# Substitutions in a helical minibinder against Kbp

Kbp is a bacterial potassium-binding protein. The site considered here centres on its N-terminal helix, which a 63-residue minibinder meets with two helices joined by a loop. All structures and binding changes described are computational predictions rather than experimental observations.

Target sequence: MGLLDFLKDVGNDIFGGNDEAEEITKMLNQDLSGKITDLKVEFDSGVVTLHGNCDSQATKEKAVLLAGNLKGVEKVNDDNLTAPPAQEETEYYTVKSGDSLSKIAKHYYGDYKRYPVIFEANREVIKDPDLIFPGQVLRIPKSI

Starting binder sequence: SSARREYELMQMRRRLMRREKRAIVRVEAQGGDVGVSPELRREVYALVAEMRAWRAAYRAFLQ

The target presents a hydrophobic strip of Leu3, Leu4, Phe6, Leu7, Val10, Ile14 and Phe15, bordered by charged residues. Below, residues belong to the binder unless assigned to the target. Each variant is built from and compared with the reference, the best design up to that point.

## p.Glu20Val and p.Val48Tyr

The variant with p.Glu20Val and p.Val48Tyr is predicted to bind worse than the starting design, which remains the reference. Originally, Glu20 rests against target Leu7, and Val48 against target Phe6 and Val10. The variant cannot be placed reliably, so crowding by the larger tyrosine is only a conjecture.

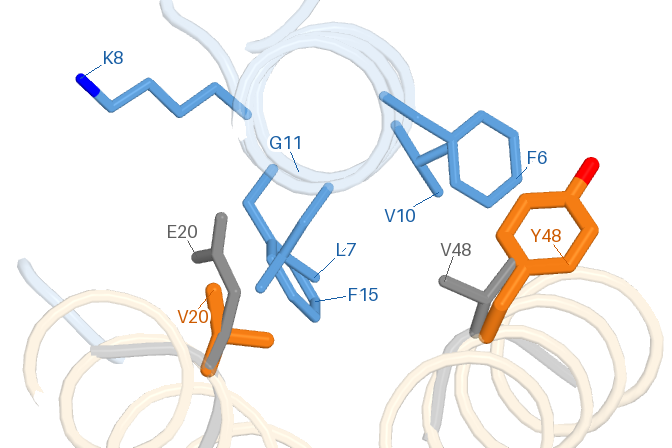
p.Glu20Val and p.Val48Tyr overlaid on the reference pose near target Phe6, Leu7 and Val10, with old side chains gray, new ones orange and target residues blue. These views use one predicted model apiece and draw its polar contacts as dashes; the description keeps to bonds found in a majority of the models.

## p.Tyr7Phe and p.Arg13Pro

Together, p.Tyr7Phe and p.Arg13Pro are expected to weaken binding, and neither is kept. Tyr7 has no stable target contact, whereas Arg13 lies against target Phe15. No dependable pose emerges, but proline lacks a backbone amide hydrogen and may disrupt the first helix.

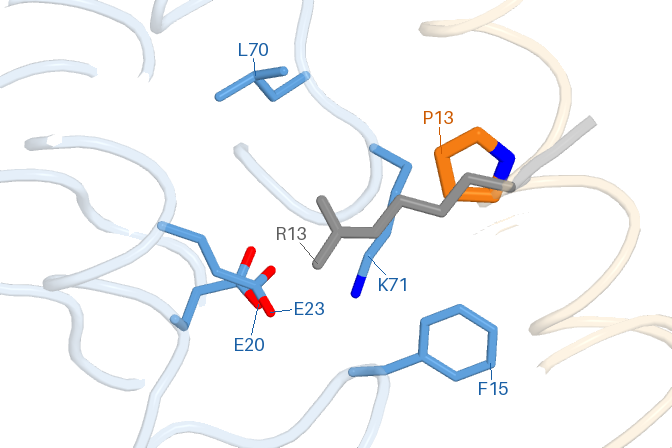
p.Arg13Pro overlaid on the reference pose near target Phe15, Glu20 and Glu23.

## p.Glu20His and p.Ala23Met

Next to the reference, the variant with p.Glu20His and p.Ala23Met is predicted to bind better, and both substitutions are carried forward. His20 preserves the glutamate's contact with target Leu7, hydrogen-bonds to that residue's backbone and reaches target Gly11. Met23 packs against target Leu7, which alanine only grazed. The pose shifts, and Ile24 leaves target Leu4. Fuller enclosure of target Leu7 plausibly explains the gain, although neither substitution is isolated.

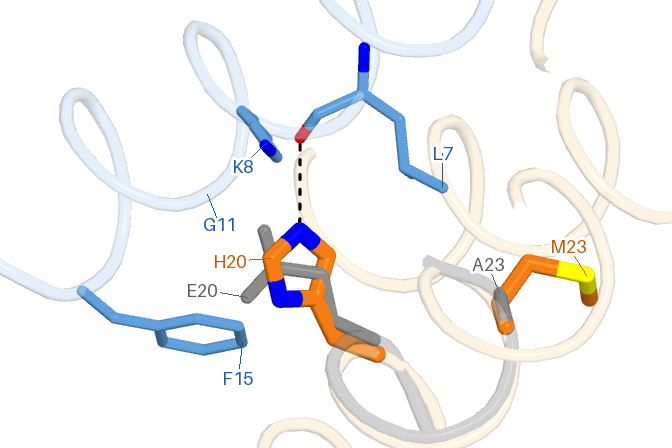
p.Glu20His and p.Ala23Met beside target Leu7, Lys8 and Gly11.

## p.Glu6His, p.Glu28Ala and p.Ala53Arg

The computed outcome of p.Glu6His, p.Glu28Ala and p.Ala53Arg is a large gain in binding, making this variant the reference. Ala28 stays against target Leu4 but gives up the glutamate's salt bridge to target Lys8. His6 newly brushes target Lys71 and Gly72, while position 53 remains without a steady partner. Elsewhere, Arg55 gains a salt bridge to target Asp19, and Tyr58 a hydrogen bond to target Glu20. Each substitution makes the binder's net charge more positive, which may suit this acidic target.

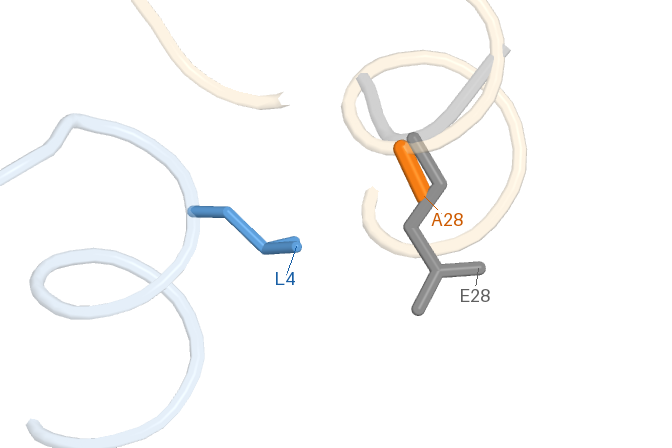
p.Glu28Ala beside target Leu4.

## p.Arg13Leu, p.Asp33Asn and p.Val48Glu

On the modelled evidence, combining p.Arg13Leu, p.Asp33Asn and p.Val48Glu is a large loss for binding, and the reference stands. Leu13 touches target Phe15 and Glu22 but lacks arginine's hydrogen bond to the former's backbone. In a shifted pose, Asn33 hydrogen-bonds to target Leu4 and Asp5 instead of target Leu3, and Gly32 loses its backbone bond to target Leu4. Glu48 takes valine's place against target Phe6 and Val10, where burying a charge is probably costly.

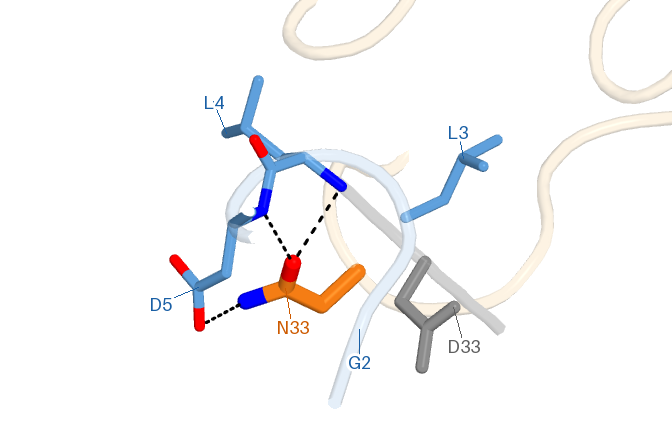
p.Asp33Asn beside target Gly2, Leu3, Leu4 and Asp5.

## p.Arg15Gly, p.Ile24Val and p.Tyr45Phe

Under p.Arg15Gly, p.Ile24Val and p.Tyr45Phe, interaction with the target is predicted to be disfavoured, and the variant is set aside. Val24 retains contact with target Leu7 and Lys8, and Phe45 with target Leu3 and Phe6, while Leu16 gains contact with target Phe15. Position 15 stays outside the interface. These contacts do not explain the loss, though glycine may destabilise the helix.

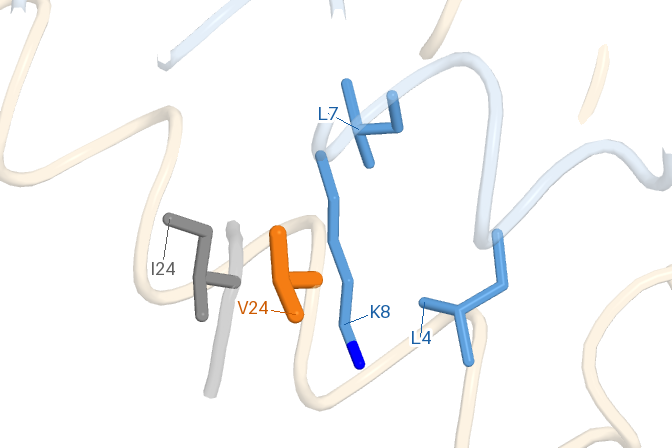
p.Ile24Val beside target Leu4, Leu7 and Lys8.

## p.Gln11Arg, p.Ile24Val and p.Tyr45Phe

The variant with p.Gln11Arg, p.Ile24Val and p.Tyr45Phe is predicted to bind about as well as the reference, which is retained. Neither residue at position 11 engages the target steadily, and positions 24 and 45 again keep their partners. The methyl and hydroxyl groups removed there appear dispensable in this setting.

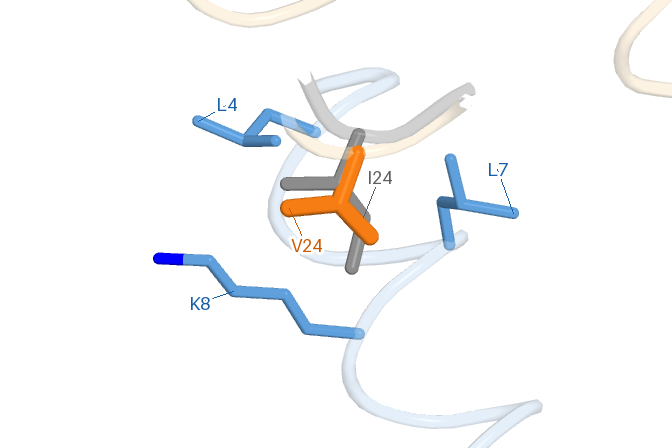
p.Ile24Val with target Leu4, Leu7 and Lys8 alongside.

## p.Leu16Phe, p.Arg55Gln and p.Phe61Tyr

Jointly, p.Leu16Phe, p.Arg55Gln and p.Phe61Tyr are expected to weaken binding greatly, and none is kept. Phe16 meets target Phe15 more fully than leucine did, while Tyr61 loses a faint contact with target Lys71. Neutral Gln55 stays against target Ile14 but cannot form arginine's salt bridges to target Asp13 and Asp19. The pose shifts, separating Tyr58 from target Glu20 and Met51 from target Val10. A new salt bridge from Arg52 to target Asp13 apparently fails to compensate.

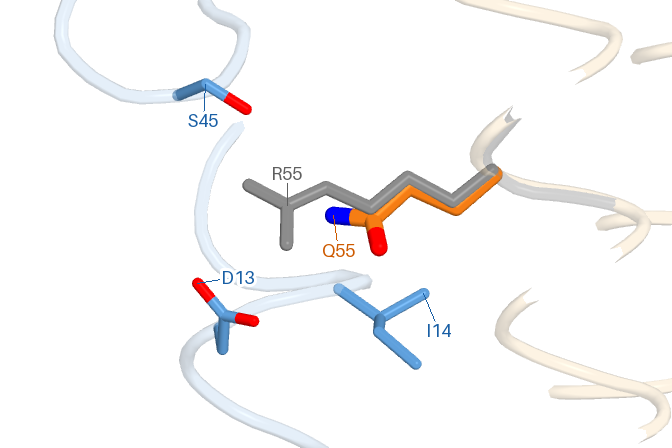
p.Arg55Gln beside target Asp13 and Ile14.

## p.Met51Leu, p.Arg55Tyr and p.Leu62Glu

Relative to the reference, the variant with p.Met51Leu, p.Arg55Tyr and p.Leu62Glu is predicted to bind far worse and is discarded. Flexible Met51 spans target Val10, Ile14 and Phe15, whereas branched Leu51, in an altered pose, reaches only the last. Tyr55 keeps target Ile14 but forfeits the salt bridges. Leu62 lies along target Asp19, Glu20 and Glu23, but Glu62 merely grazes target Lys26, perhaps repelled by that acidic patch.

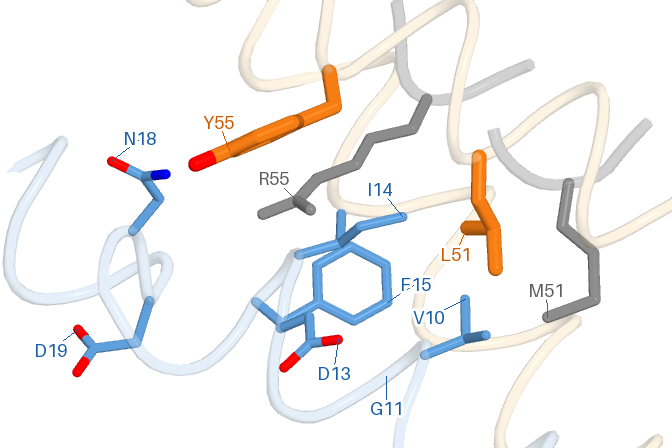
p.Met51Leu and p.Arg55Tyr among target Val10, Asp13, Ile14, Phe15 and Asp19.

## p.Tyr7Ala, p.Arg15Gly, p.Ile24Val and p.Tyr45Phe

The computed outcome of p.Tyr7Ala, p.Arg15Gly, p.Ile24Val and p.Tyr45Phe is a gain in binding, and all four enter the reference. Positions 7 and 15 lack stable contacts before and after, positions 24 and 45 keep theirs, and Leu62 loses target Glu23. Only p.Tyr7Ala separates this variant from the disfavoured one carrying the other three, so it accounts for that difference. The contacts offer no reason, although alanine's preference for helices might offset the glycine.

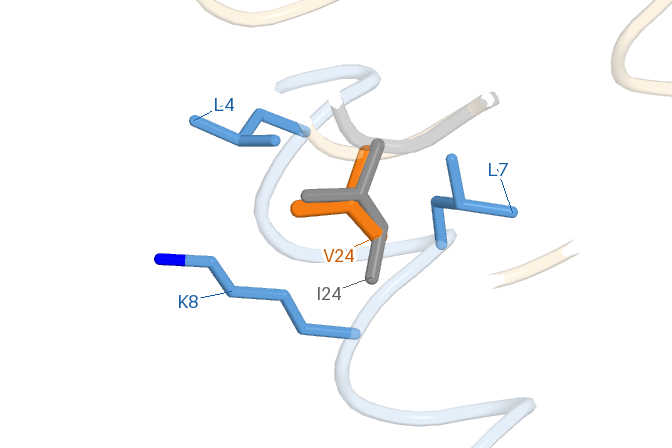
p.Ile24Val facing target Leu4, Leu7 and Lys8.

## p.Arg41Lys, p.Phe45Leu and p.Arg55Leu

As modelled, p.Arg41Lys, p.Phe45Leu and p.Arg55Leu amount to a large loss for binding and are dropped. Lys41 preserves contact with target Leu3, but the smaller Leu45 loses it and only skims target Phe6. Leu55 still touches target Ile14, with no charge to offer target Asp13 and Asp19. The binder moves, breaking the backbone hydrogen bonds of Gly32 and bringing Asp33 near the like-charged target Asp5. The damage therefore seems spread across both ends of the site.

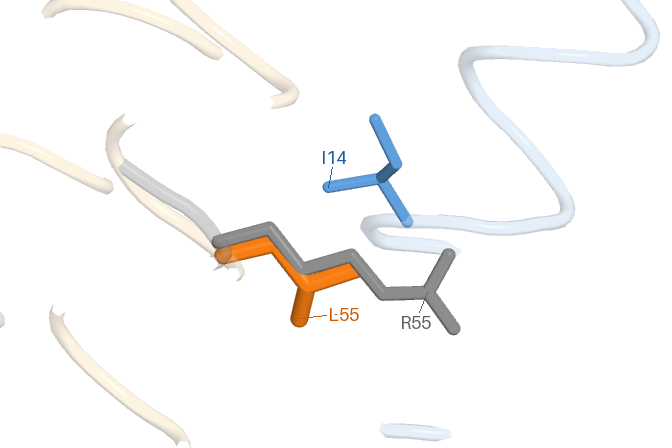
p.Arg55Leu beside target Ile14.

## p.Met23Tyr and p.Arg55His

With p.Met23Tyr and p.Arg55His, interaction is predicted to be strongly disfavoured, leaving the reference unchanged. The rigid ring of Tyr23 scarcely meets target Leu7, against which methionine fitted. His55, shorter than arginine and mostly neutral, retains target Ile14 without the salt bridges, and Arg59 no longer packs against target Asp19. Poorer packing and poorer charge pairing may both contribute.

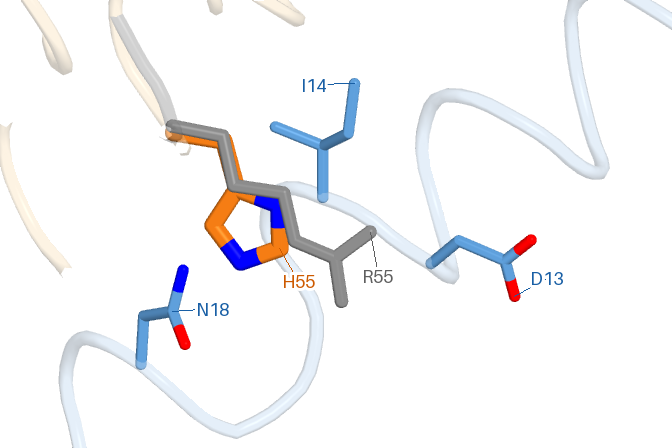
p.Arg55His beside target Asp13, Ile14 and Asn18.

## p.His20Asn and p.Arg55Lys

The variant with p.His20Asn and p.Arg55Lys is predicted to bind much worse and is not retained. Asn20 loses histidine's hydrogen bond and makes only glancing contact with target Leu7, Gly11 and Phe15. Lys55 touches target Ile14 and bonds to its backbone, but forms no salt bridge. In the shifted pose, Tyr58 also leaves target Glu20. Positive charge at position 55 thus seems insufficient to guarantee arginine's contacts.

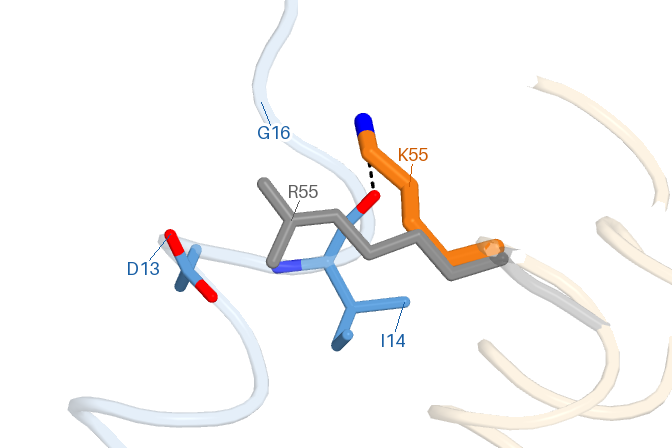
p.Arg55Lys beside target Asp13, Ile14 and Gly16.

## p.Val24Leu, p.Arg52Trp, p.Trp54Ile and p.Leu62Arg

In combination, p.Val24Leu, p.Arg52Trp, p.Trp54Ile and p.Leu62Arg are expected to weaken binding sharply, so the reference stays. Leu24 keeps valine's partners, and Trp52 settles against target Ile14, which arginine only brushed. However, Ile54 loses tryptophan's contacts with target Ile14 and Phe15, and Arg62 loses leucine's with target Asp19 and Glu20. The pose changes, parting Tyr58 from target Glu20 and breaking the salt bridge between Arg59 and target Glu22. Lost packing along the second helix is a plausible cause.

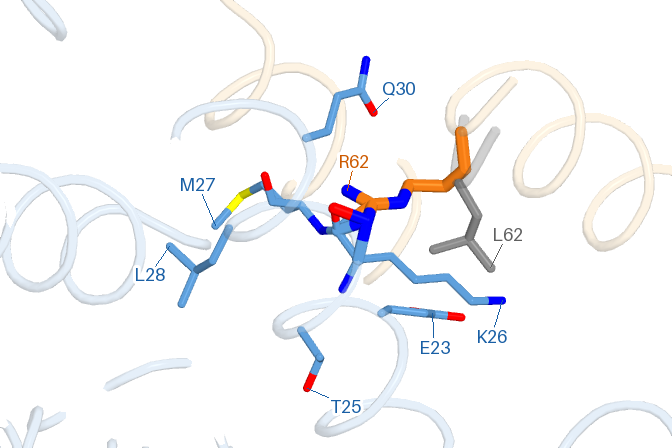
p.Leu62Arg with target Glu23, Lys26 and Met27.

## p.Met17Lys and p.Met23Glu

Compared with the reference, the variant with p.Met17Lys and p.Met23Glu is predicted to bind far worse and is discarded. In the reference, Met17 covers target Phe15 and Met23 covers target Leu7. The variant's placement is too uncertain to assign contacts, but charged groups are probably ill suited to these hydrophobic surfaces.

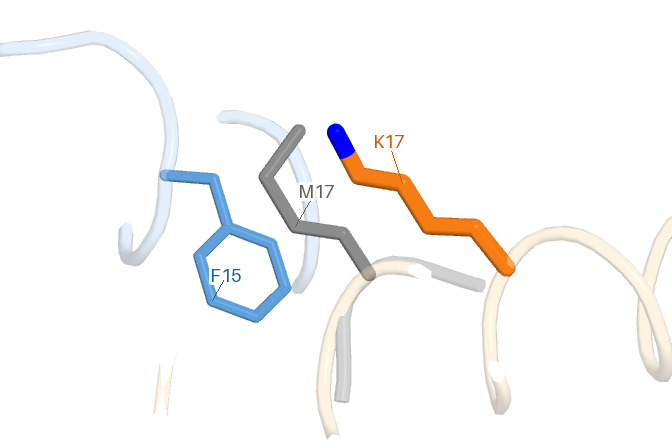
p.Met17Lys overlaid on the reference pose beside target Phe15.

## p.Val24Ile, p.Gly32Pro, p.Phe45Tyr and p.Arg55Lys

The computed outcome of p.Val24Ile, p.Gly32Pro, p.Phe45Tyr and p.Arg55Lys is a large loss of binding, and none is carried forward. Ile24 adds contact with target Leu4, while Tyr45 keeps target Phe6 but loses target Leu3. Pro32 lacks glycine's backbone hydrogen bonds to target Leu3 and Leu4, and Asp33 detaches from target Gly2 and Leu3, suggesting that proline distorts the loop. Lys55 bonds to the backbone of target Ile14 and Gly16 and keeps the salt bridge to target Asp19, but not that to target Asp13.

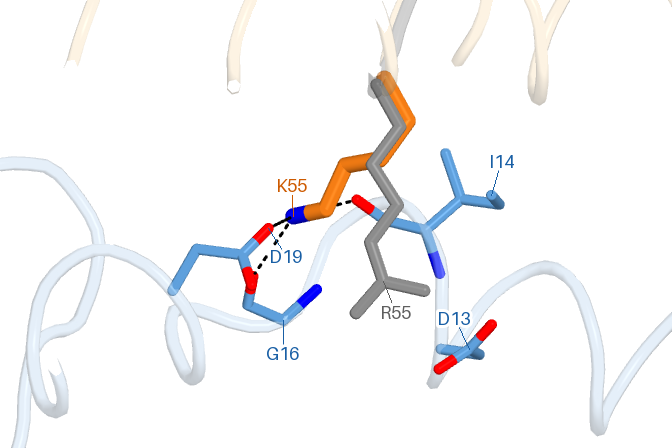
p.Arg55Lys among target Asp13, Ile14, Gly16 and Asp19.

## p.Arg13Leu, p.Met17Leu, p.Ala28Ile and p.Val48Ala

Judging by the prediction, p.Arg13Leu, p.Met17Leu, p.Ala28Ile and p.Val48Ala together are a large loss for binding, and the reference holds. There, Arg13 and Met17 engage target Phe15, Ala28 meets target Leu4, and Val48 sits against target Phe6 and Val10. With no trustworthy pose for the variant, the cause is unresolved, although Leu13 cannot supply arginine's side-chain hydrogen bond and Ala48 may leave a cavity.

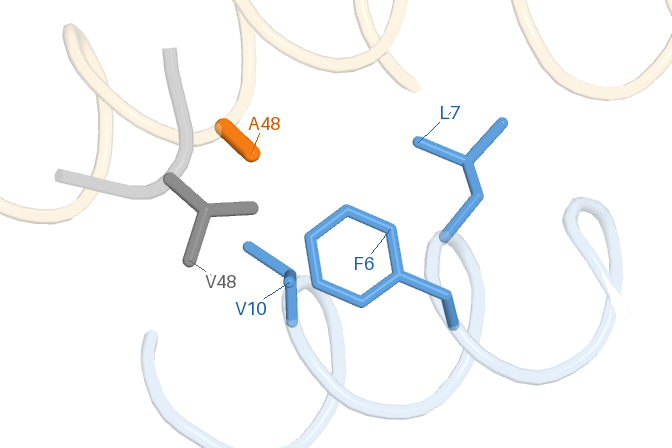
p.Val48Ala beside target Phe6, Leu7 and Val10.

## The resulting design and the preferences of Kbp

The best design carries p.Glu6His, p.Tyr7Ala, p.Arg15Gly, p.Glu20His, p.Ala23Met, p.Ile24Val, p.Glu28Ala, p.Tyr45Phe and p.Ala53Arg. It is predicted to bind far better than the starting design, and its interface is modelled with confidence.

Final binder sequence: SSARRHAELMQMRRGLMRRHKRMVVRVAAQGGDVGVSPELRREVFALVAEMRRWRAAYRAFLQ

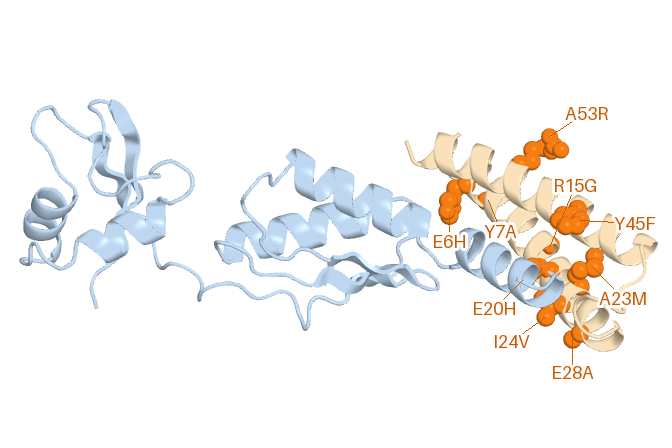
The final complex, with the target pale blue, the binder pale orange and side chains that differ from the start as orange spheres.

The predictions favour close, largely nonpolar coverage of the target's N-terminal helix, although grouped substitutions leave most individual preferences as inferences. His20 and Met23 enclose target Leu7, with histidine also bonding to its backbone. Position 24 accepts valine or isoleucine, while an aromatic residue at 45 and a compact valine at 48 suit target Phe6. Arg13, Met17, Met51 and Trp54 surround target Phe15, and the loop residues Gly32 and Asp33 hydrogen-bond to the backbone near the target's N terminus.

Towards the target's acidic residues, the predictions favour arginine at position 55, bridging target Asp13 and Asp19, supported by Tyr58, Arg59 and Leu62. Every variant replacing Arg55, even with lysine, is predicted to bind far worse, though each carries other substitutions too. A more positive net charge and, away from the interface, alanine at position 7 also appear helpful. The predictions argue against new charges on the hydrophobic strip, proline at positions 13 or 32, and side chains of shorter reach at positions 45, 51 and 54.